# Reading a minibinder interface on Flavobacterium TonB

The surface in question belongs to the TonB protein C-terminal from Flavobacterium. It combines a set of strands, bearing both aromatic and charged side chains, with a long, mostly looped stretch near the beginning of the chain.

Target sequence: MRTTLLLGLCLTGFALSAQNYTVDKPDAEKTAVKAPEPIADKADRNEKVFRTPEVDAKPQLKNHLSLSVHVSNSFKFPDLKNKKVKIFTSFVVEPDGSMSDVRTFYVSVKDLVPAEQVAIATEEQKAYEAKQTELLKAEAVRVLASFDEKWTPAIEDGKPVRCLYNYPINFNIE

Starting minibinder, 63 residues: NNELERLRIGGFSMIITGRDLEAVRGAKSPEEVFEVIVNILIRKYGMTKEDAEEFLRDILENQ

Predicted starting complex, target first:
């Protein structure tokens, strides 16, 4: 038994059994194209990207609501109905306060109502909804990339540093 | 082993190291597996623990 005292006391519901995941070899063609660590430190270029637990001060906006207001004003909602949407994005806050490397790495779309109340959809409707869902990835990147307010950058050891910032976008479409 | 592996969870996948895979397979309970994967997400994507846990739970619920 490891000395694993669960500090967070991740109570019931934080579990993942073997049937919830699979492991396979990466696509050989994509593996031949080097897949870098996600924003991992490539020290030979002095471009280390810090994570928020590593820094003394996290990236901050003068008004902590500016980004959420910008997203709310700019985001074009897809043609979906009765969906709960979560979009998981990341970007780098640069030492000069700009944002770079904006990515969407996951989109969650769920029905707002219980499965028993979900109308049966035609194959055409399912394809249309899948297309609308896929557009969310690009839209999130477009909206975040258009944000032009400067950040106060992360500080480590008294110096501004590049820092990874995660920004979830949540909304319901009724 | 230093080979790269692809870990798939629902509609999400990520490239992990053989060491990460060993950590996943060495976990003694579903709760330990969850925590190991959370730690991988924190390291690879720079998430807070709370965000990584929410992300992983959402992936598991989303099919």
């Amino acid at each position: 038994m490891r000395t694993t005292l669960l500090l967070g006391l991740c109570l019931t519901g934080f579990a993942l059994s073997a049937q919830n995941y699979t492991v396979d070899k990466p696509d050989a063609e994509k593996t031949a194209v080097k897949a870098p660590e996600p924003i991992a430190d490539k020290a030979d270029r002095n471009e280390k990207v810090f994570r928020t637990p590593e820094v003394d001060a996290k990236p901050q906006l003068k008004n902590h609501l500016s980004l959420s207001v910008h997203v709310s004003n700019s985001f074009k909602f897809p043609d979906l109905k009765n969906k709960k949407v979560k979009i998981f994005t990341s970007f780098v806050v640069e030492p000069d306060g700009s944002m770079s490397d904006v990515r969407t790495f996951y989109v969650s779309v769920k029905d707002l109502v219980p499965a028993e109340q979900v109308a049966i959809a035609t194959e055409e409707q399912k394809a249309y909804e899948a297309k609308q869902t896929e557009l969310l990835k690009a839209e999130a990147v477009r909206v975040l990339a258009s944000f032009d307010e400067k950040w106060t950058p992360a500080i480590e050891d008294g110096k501004p540093v590049r820092c990874l910032y995660n920004y979830p976008i949540n909304f319901n479409i009724e | 082993n230093n080979e790269l592996e692809r870990l798939r969870i629902g509609g999400f996948s990520m490239i992990i190291t053989g060491r990460d895979l060993e950590a996943v397979r060495g976990a003694k309970s579903p709760e330990e597996v969850f925590e190991v994967i959370v730690n991988i997400l924190i390291r690879k994507y720079g998430m807070t623990k709370e965000d990584a846990e929410e992300f992983l739970r959402d992936i598991l619920e989303n099919q």

Nothing here is measured in a lab: every structure is computed, and every outcome is a prediction model's judgment of the interface. Each mutant is made from the best design so far, the incumbent, and compared with it. Mutations are always in the binder, and residues belong to the binder unless identified as the target's.

## The first strand and the helical body

Problem 1. R8W replaces an arginine in the binder's first strand, and G10Y a glycine in the following loop. The starting design has no reliable placement on the target, so neither old residue has known partners. What do two aromatic rings do here?

Solution. The mutant is less likely to bind, by the model, and the starting design remains the incumbent. Its placement is also uncertain, leaving no contacts to explain the drop.

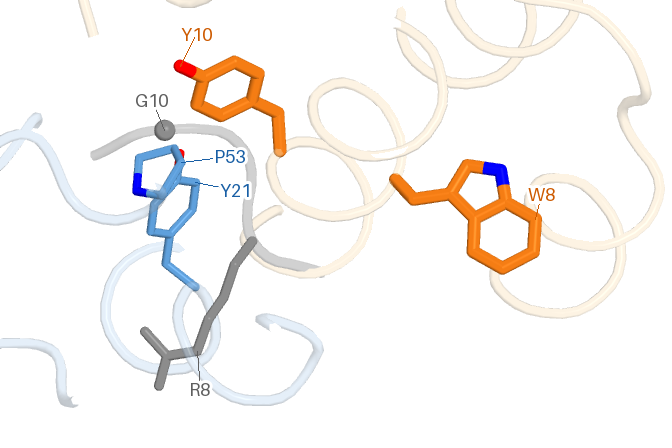
R8W and G10Y near target Y21 and P53, with the old binder laid onto the new pose, old side chains in gray, new ones in orange and target residues in blue. These views use one predicted model apiece and draw its polar contacts as dashes; only those that persist from model to model count as bonds in the text.

Problem 2. K49R exchanges one positive side chain for another in helix 3, where the lysine has no dependable contacts. Does the exchange matter?

Solution. The model finds binding about as likely as before, and the mutation is not kept. The charge is the same, and the binder still has no settled position.

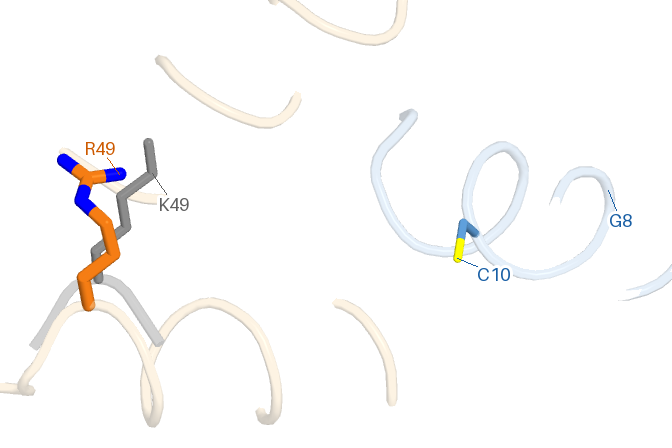
K49R, shown with target G8 and C10.

Problem 3. L4M and L7Y replace two first-strand leucines, neither with an established partner. How do a flexible methionine and a larger tyrosine compare?

Solution. Predicted binding becomes less likely, so both leucines stay. Without a trustworthy pose, the loss cannot be traced to a contact, and either mutation could be responsible.

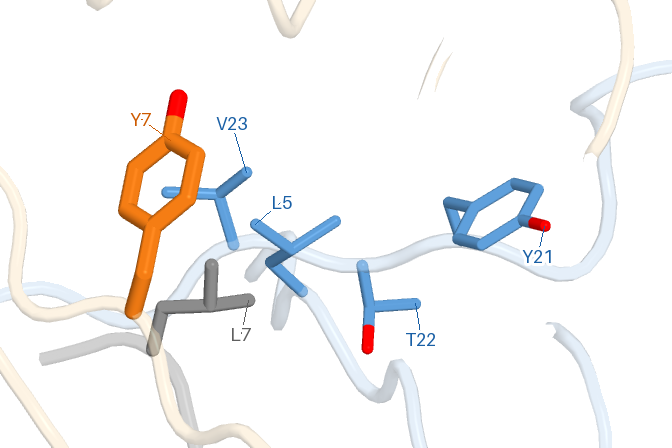
L7Y beside target L5, Y21, T22 and V23.

Problem 4. G46N and M47L alter the loop between helices 2 and 3, whose contacts in the incumbent are undefined. What follows?

Solution. By the model, the chance of binding is essentially unchanged, and the incumbent stands. N46 grazes target T52, P53, L164 and N166, while L47 brushes target F88, F105 and N166. Such light touches probably add little grip.

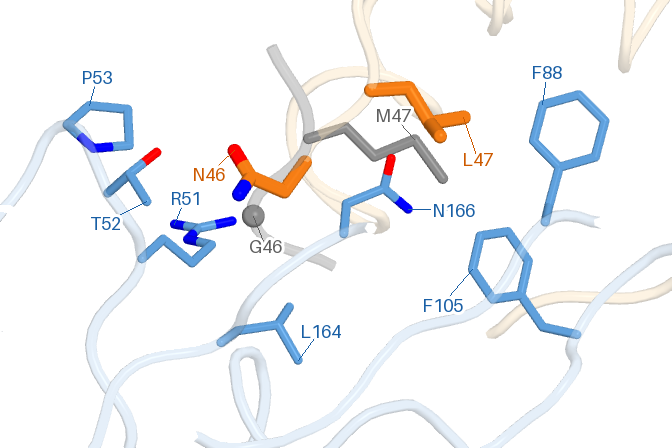
G46N and M47L among target R51, T52, P53, F88, F105, L164 and N166.

Problem 5. F34V shrinks a hydrophobic side chain in helix 2, and R57P puts proline into helix 3. Neither old residue can be placed against the target. How does the pair fare?

Solution. This mutant is about as likely to bind in the model, and it is set aside. It too lacks a reliable pose. Proline usually disturbs a helix, but there may be little interface here to lose.

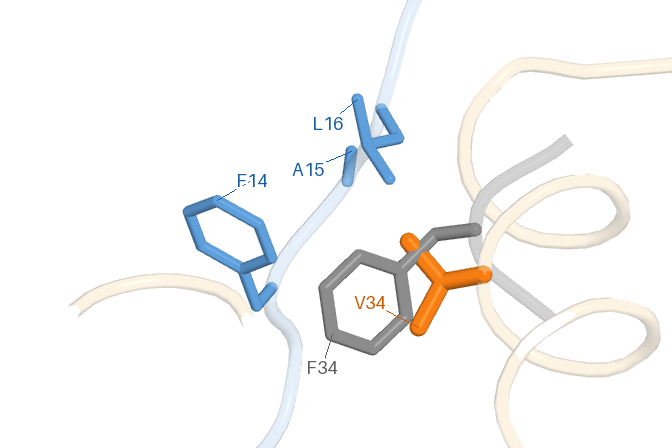
F34V with target F14, A15 and L16.

Problem 6. E5Y in the first strand and E35M in helix 2 remove two negative charges with no assignable partners. Does a less polar surface change anything?

Solution. The computed likelihood of binding hardly moves, so both glutamates remain. The added nonpolar surface does not settle the binder onto any one site.

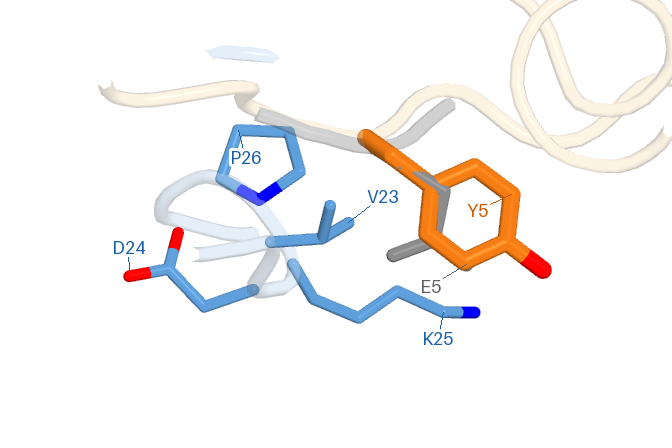
E5Y next to target V23, D24, K25 and P26.

## Helices 2 and 3, with the first strand

Problem 7. D51F replaces a small, charged aspartate in helix 3 with phenylalanine. The aspartate has no dependable contacts. What does the model make of this?

Solution. The mutant is far more likely to bind, by the model, and becomes the incumbent. The binder now has a well-defined position, with F51 nestled against target F88, F105, N166, Y167 and P168. This patch is largely aromatic and nonpolar. A phenyl ring probably anchors the binder there, whereas a carboxylate would have to shed water with no opposite charge to meet.

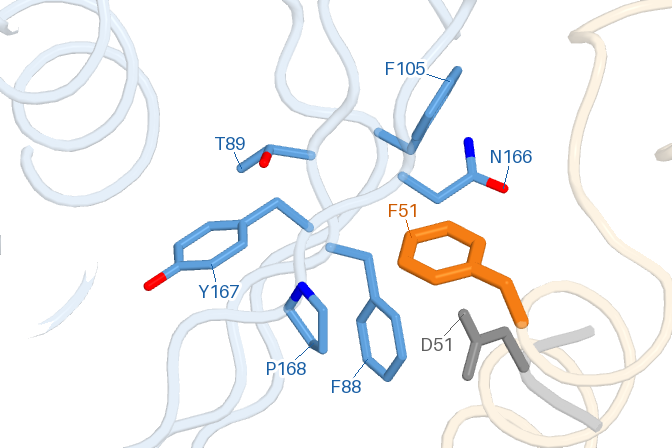
D51F amid target F88, T89, F105, N166, Y167 and P168.

Problem 8. E31M and Y45D both lie in helix 2. E31 rests against target A15. Y45 lies on target P36, E37, P38 and F105 and hydrogen-bonds to the backbone of target P36. What happens when both change?

Solution. Binding becomes far less likely in the model, and the pair is dropped. M31 only skims target F14 and A15, and D45 skims target L164. R6 gains a salt bridge to target D27, but K44 loses its backbone bond to target I39, and N62 leaves target K110. Aromatic rings fit well against prolines, so losing the tyrosine is a plausible cause, although E31M may contribute.

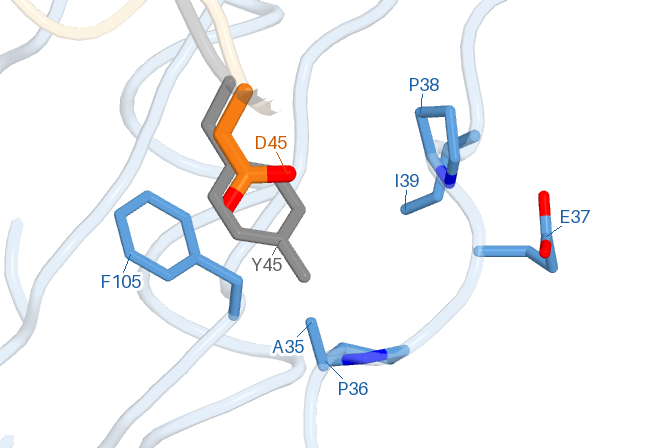
Y45D with target A35, P36, E37, P38, I39 and F105.

Problem 9. In the first strand, I9 sits against target L16. What is the effect of I9K, with its longer, charged side chain?

Solution. The model rates this mutant far less likely to bind, so isoleucine stays. The whole binder loses its reliable placement. Lysine probably spoils a hydrophobic contact by bringing a charge up against the target's leucine.

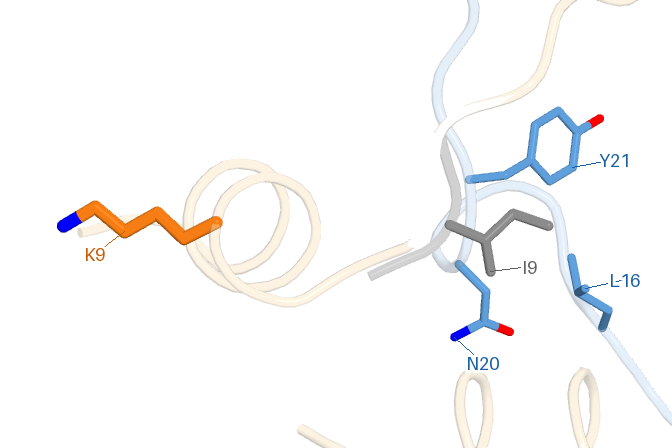
I9K near target L16, N20 and Y21, with the mutant laid onto the earlier design's pose.

Problem 10. L4K puts lysine elsewhere on the same strand, where the leucine lightly touches target K25 and P26. How does it fare here?

Solution. Predicted binding is about as likely as before, and the incumbent is retained. K4 makes the same glancing contacts. E3 and E5 lose their salt bridges to target K25, and E5 shifts its packing to target D24, while L7 meets target V23 and V33 meets target Y21. Position 4 seems peripheral enough to accept a charge, and the other changes may offset one another.

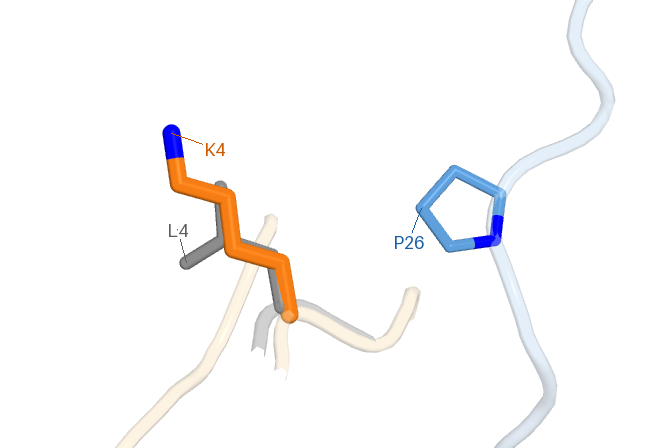
L4K beside target P26.

Problem 11. K44E and E54R reverse two charges. K44, in helix 2, leans on target P38 and shares a backbone hydrogen bond with target I39. E54, in helix 3, forms a salt bridge with target K86 and touches target F88. What does the reversal do?

Solution. It leaves the binder far less likely to bind, by the model, and is discarded. R54 finds no lasting partner, and E44 now makes a backbone hydrogen bond to target R51. Y45 loses its bond to target P36 and its packing against target P38, while G46 replaces T48 in bonding to target N166. Repulsion between R54 and target K86 could matter, as could the rearrangement around position 44.

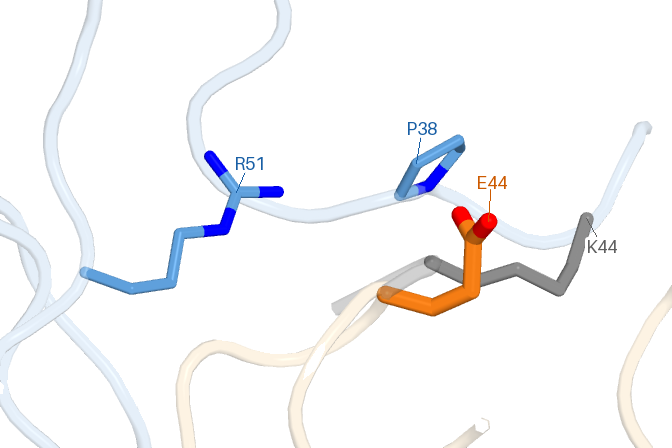
K44E with target P38 and R51.

Problem 12. E3K changes a loop glutamate that pairs with target K25, and I9Q puts a neutral amide where isoleucine meets target L16. What is the result?

Solution. Modelled binding is far less likely, so neither mutation is kept. The binder again has no dependable pose. Together with I9K, this suggests that position 9 needs a nonpolar side chain, though turning the E3 salt bridge into a meeting of like charges may also hurt.

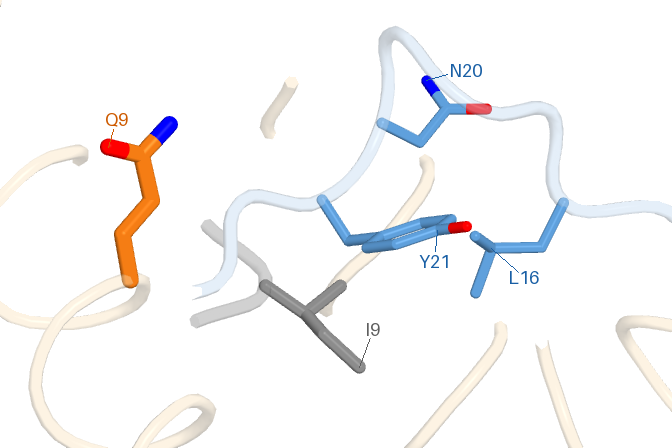
I9Q near target L16, N20 and Y21, with the mutant overlaid on the earlier design's pose.

## The connecting loop and the length of helix 3

Problem 13. M47N replaces a loop methionine lying against target F105. D58Y replaces a helix 3 aspartate that forms salt bridges with target K86 and K110, touches target F88 and hydrogen-bonds to target S108. How does this mutant compare?

Solution. By the model it is far less likely to bind, and the incumbent holds. N47 contacts target N166 in place of target F105. Y58 lies against target K86, F88 and S108 without the salt bridges. Also gone are the bonds from Y45 to target P36, E61 to target K110 and N62 to target Y106. Lost nonpolar packing in the loop, lost polar links, or both may account for the fall.

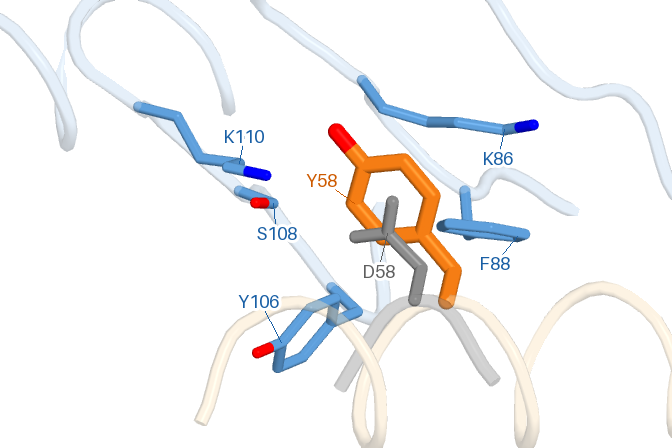
D58Y among target K86, F88, Y106, S108 and K110.

Problem 14. G46L adds a side chain where the loop glycine just reaches target R51, L164 and N166. E53W enlarges a helix 3 residue resting on target F14. What does the extra bulk do?

Solution. The model judges this mutant more likely to bind, and both mutations join D51F in the new incumbent. L46 fits among target I39, V49, R51 and L164, while W53 only brushes target F14. R43 loses a backbone bond to target R51, and F51 loses its packing with target F105 and Y167. Leucine filling a mostly hydrophobic space is the likelier explanation, but neither mutation is tested alone.

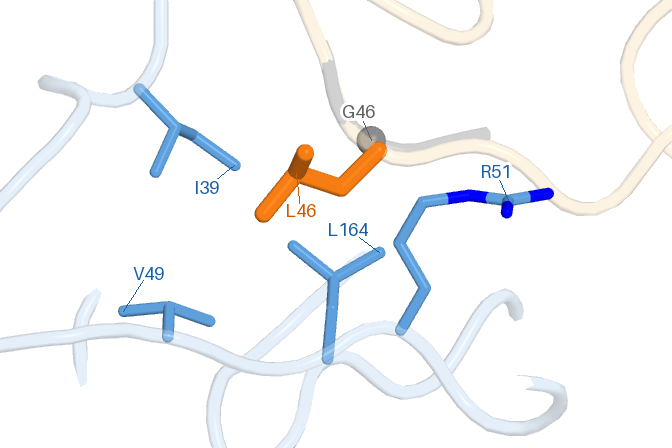
G46L with target I39, V49, R51 and L164.

Problem 15. M47 now touches target F105 and makes a backbone hydrogen bond to target R51. What does M47L do on its own?

Solution. Binding is far less likely, according to the model, so methionine stays. L47 keeps both interactions. Elsewhere I15 leaves target A35, F12 gains target Y106 and F51 regains target Y167. These contacts do not explain so large a drop. The same mutation makes no clear difference alongside G46N in Problem 4, perhaps because that incumbent has no settled interface to disturb.

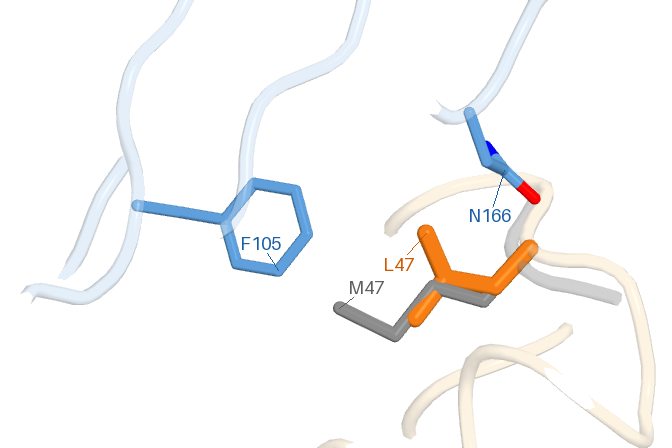
M47L beside target F105 and N166.

Problem 16. L56, in helix 3, lies against target L16. How does L56D, similar in branching but charged, affect the design?

Solution. The mutant comes out less likely to bind in the model and is not kept. D56 has no stable target contact. P30 and V33 lose their hold on target L16, and E31 on target A15, although I9 gains target Y21 and N62 packs against target Y106. The charge probably loosens the hydrophobic cluster around the target's leucine.

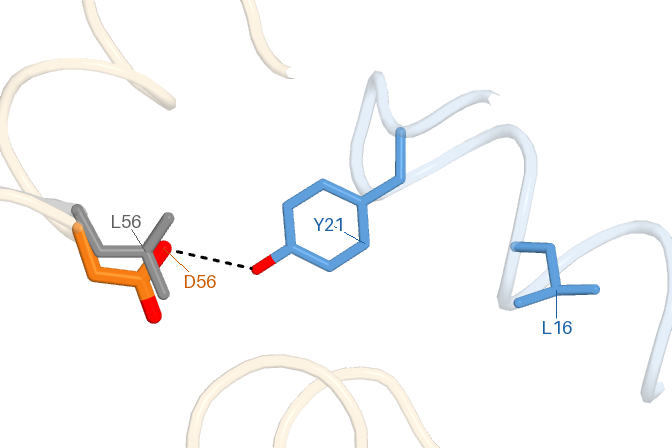
L56D with target L16 and Y21.

Problem 17. D58H and N62D move a negative charge one turn along helix 3. D58 pairs with target K86 and K110 and also contacts target F88 and S108. N62 hydrogen-bonds to target Y106 and S108 and touches target K110. What comes of the move?

Solution. The predicted likelihood of binding rises, and this mutant becomes the incumbent. H58 rests against target K86, F88 and S108. D62 keeps both hydrogen bonds, packs against those same partners and forms a salt bridge with target K110. E54 loses its salt bridge to target K86 and its packing with target F88. D62 may compensate for the charge removed at position 58, a compensation the D58Y mutant lacks, but the two contributions cannot be separated.

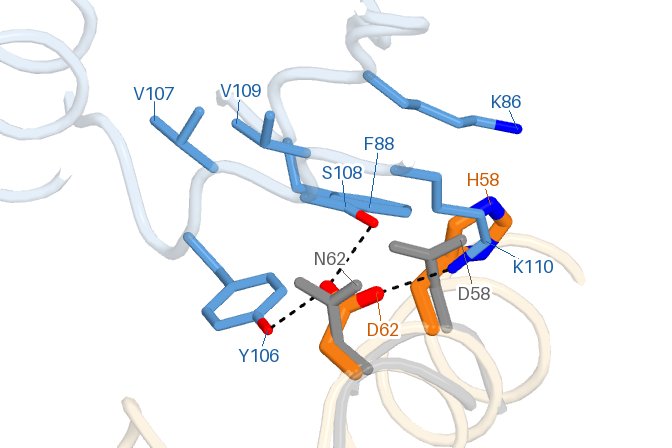
D58H and N62D along target K86, F88, Y106, V107, S108, V109 and K110.

Problem 18. E54 now only grazes target K86 and F88. What happens when E54F offers them an aromatic ring?

Solution. By the model, the mutant is less likely to bind, and glutamate is retained. F54 does pack against both target residues, but H58 loses its packing with target S108, and D62 with target Y106. The ring may displace the end of the helix. Since the E54R mutant also falls behind, a negative charge near target K86 may be useful as well.

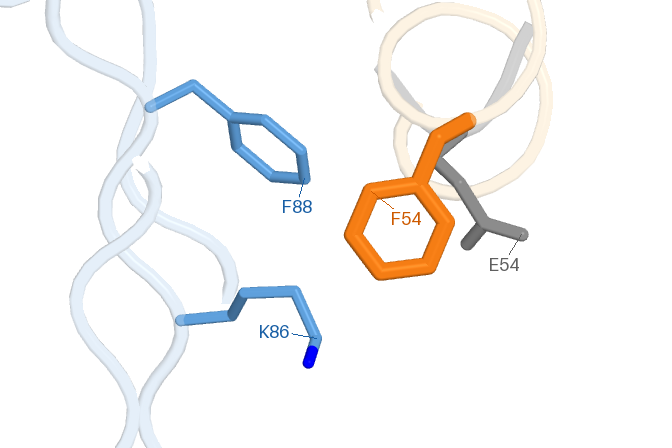
E54F next to target K86 and F88.

## The whole interface

The best design of the series carries G46L, D51F, E53W, D58H and N62D. The model places it confidently and finds it far more likely to bind than the starting design.

Final sequence: NNELERLRIGGFSMIITGRDLEAVRGAKSPEEVFEVIVNILIRKYLMTKEFAWEFLRHILEDQ

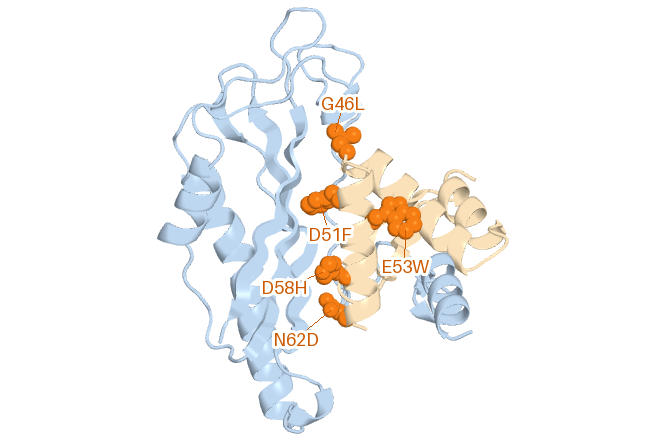
The final complex, with the target in pale blue, the binder in pale orange and side chains that differ from the start as orange spheres.

The predictions favor an aromatic anchor at binder position 51, facing target F88, Y167 and P168. They also favor nonpolar side chains around target L16, particularly I9 and L56, and methionine over leucine at position 47, beside target F105. Single mutations support each of these choices.

Paired mutations give less direct support to the rest: tyrosine at 45 against target P36 and P38, leucine at 46 among target I39, V49 and L164, and histidine at 58 together with an aspartate at 62 that pairs with target K110. Position 4 accepts either leucine or lysine.

For this target, the predictions argue against charged or polar side chains in the cluster around target L16, and against reversing the charges at positions 44 and 54 together. They also argue against adding rings wherever one might fit: at position 54 glutamate is preferred, even though phenylalanine packs more closely.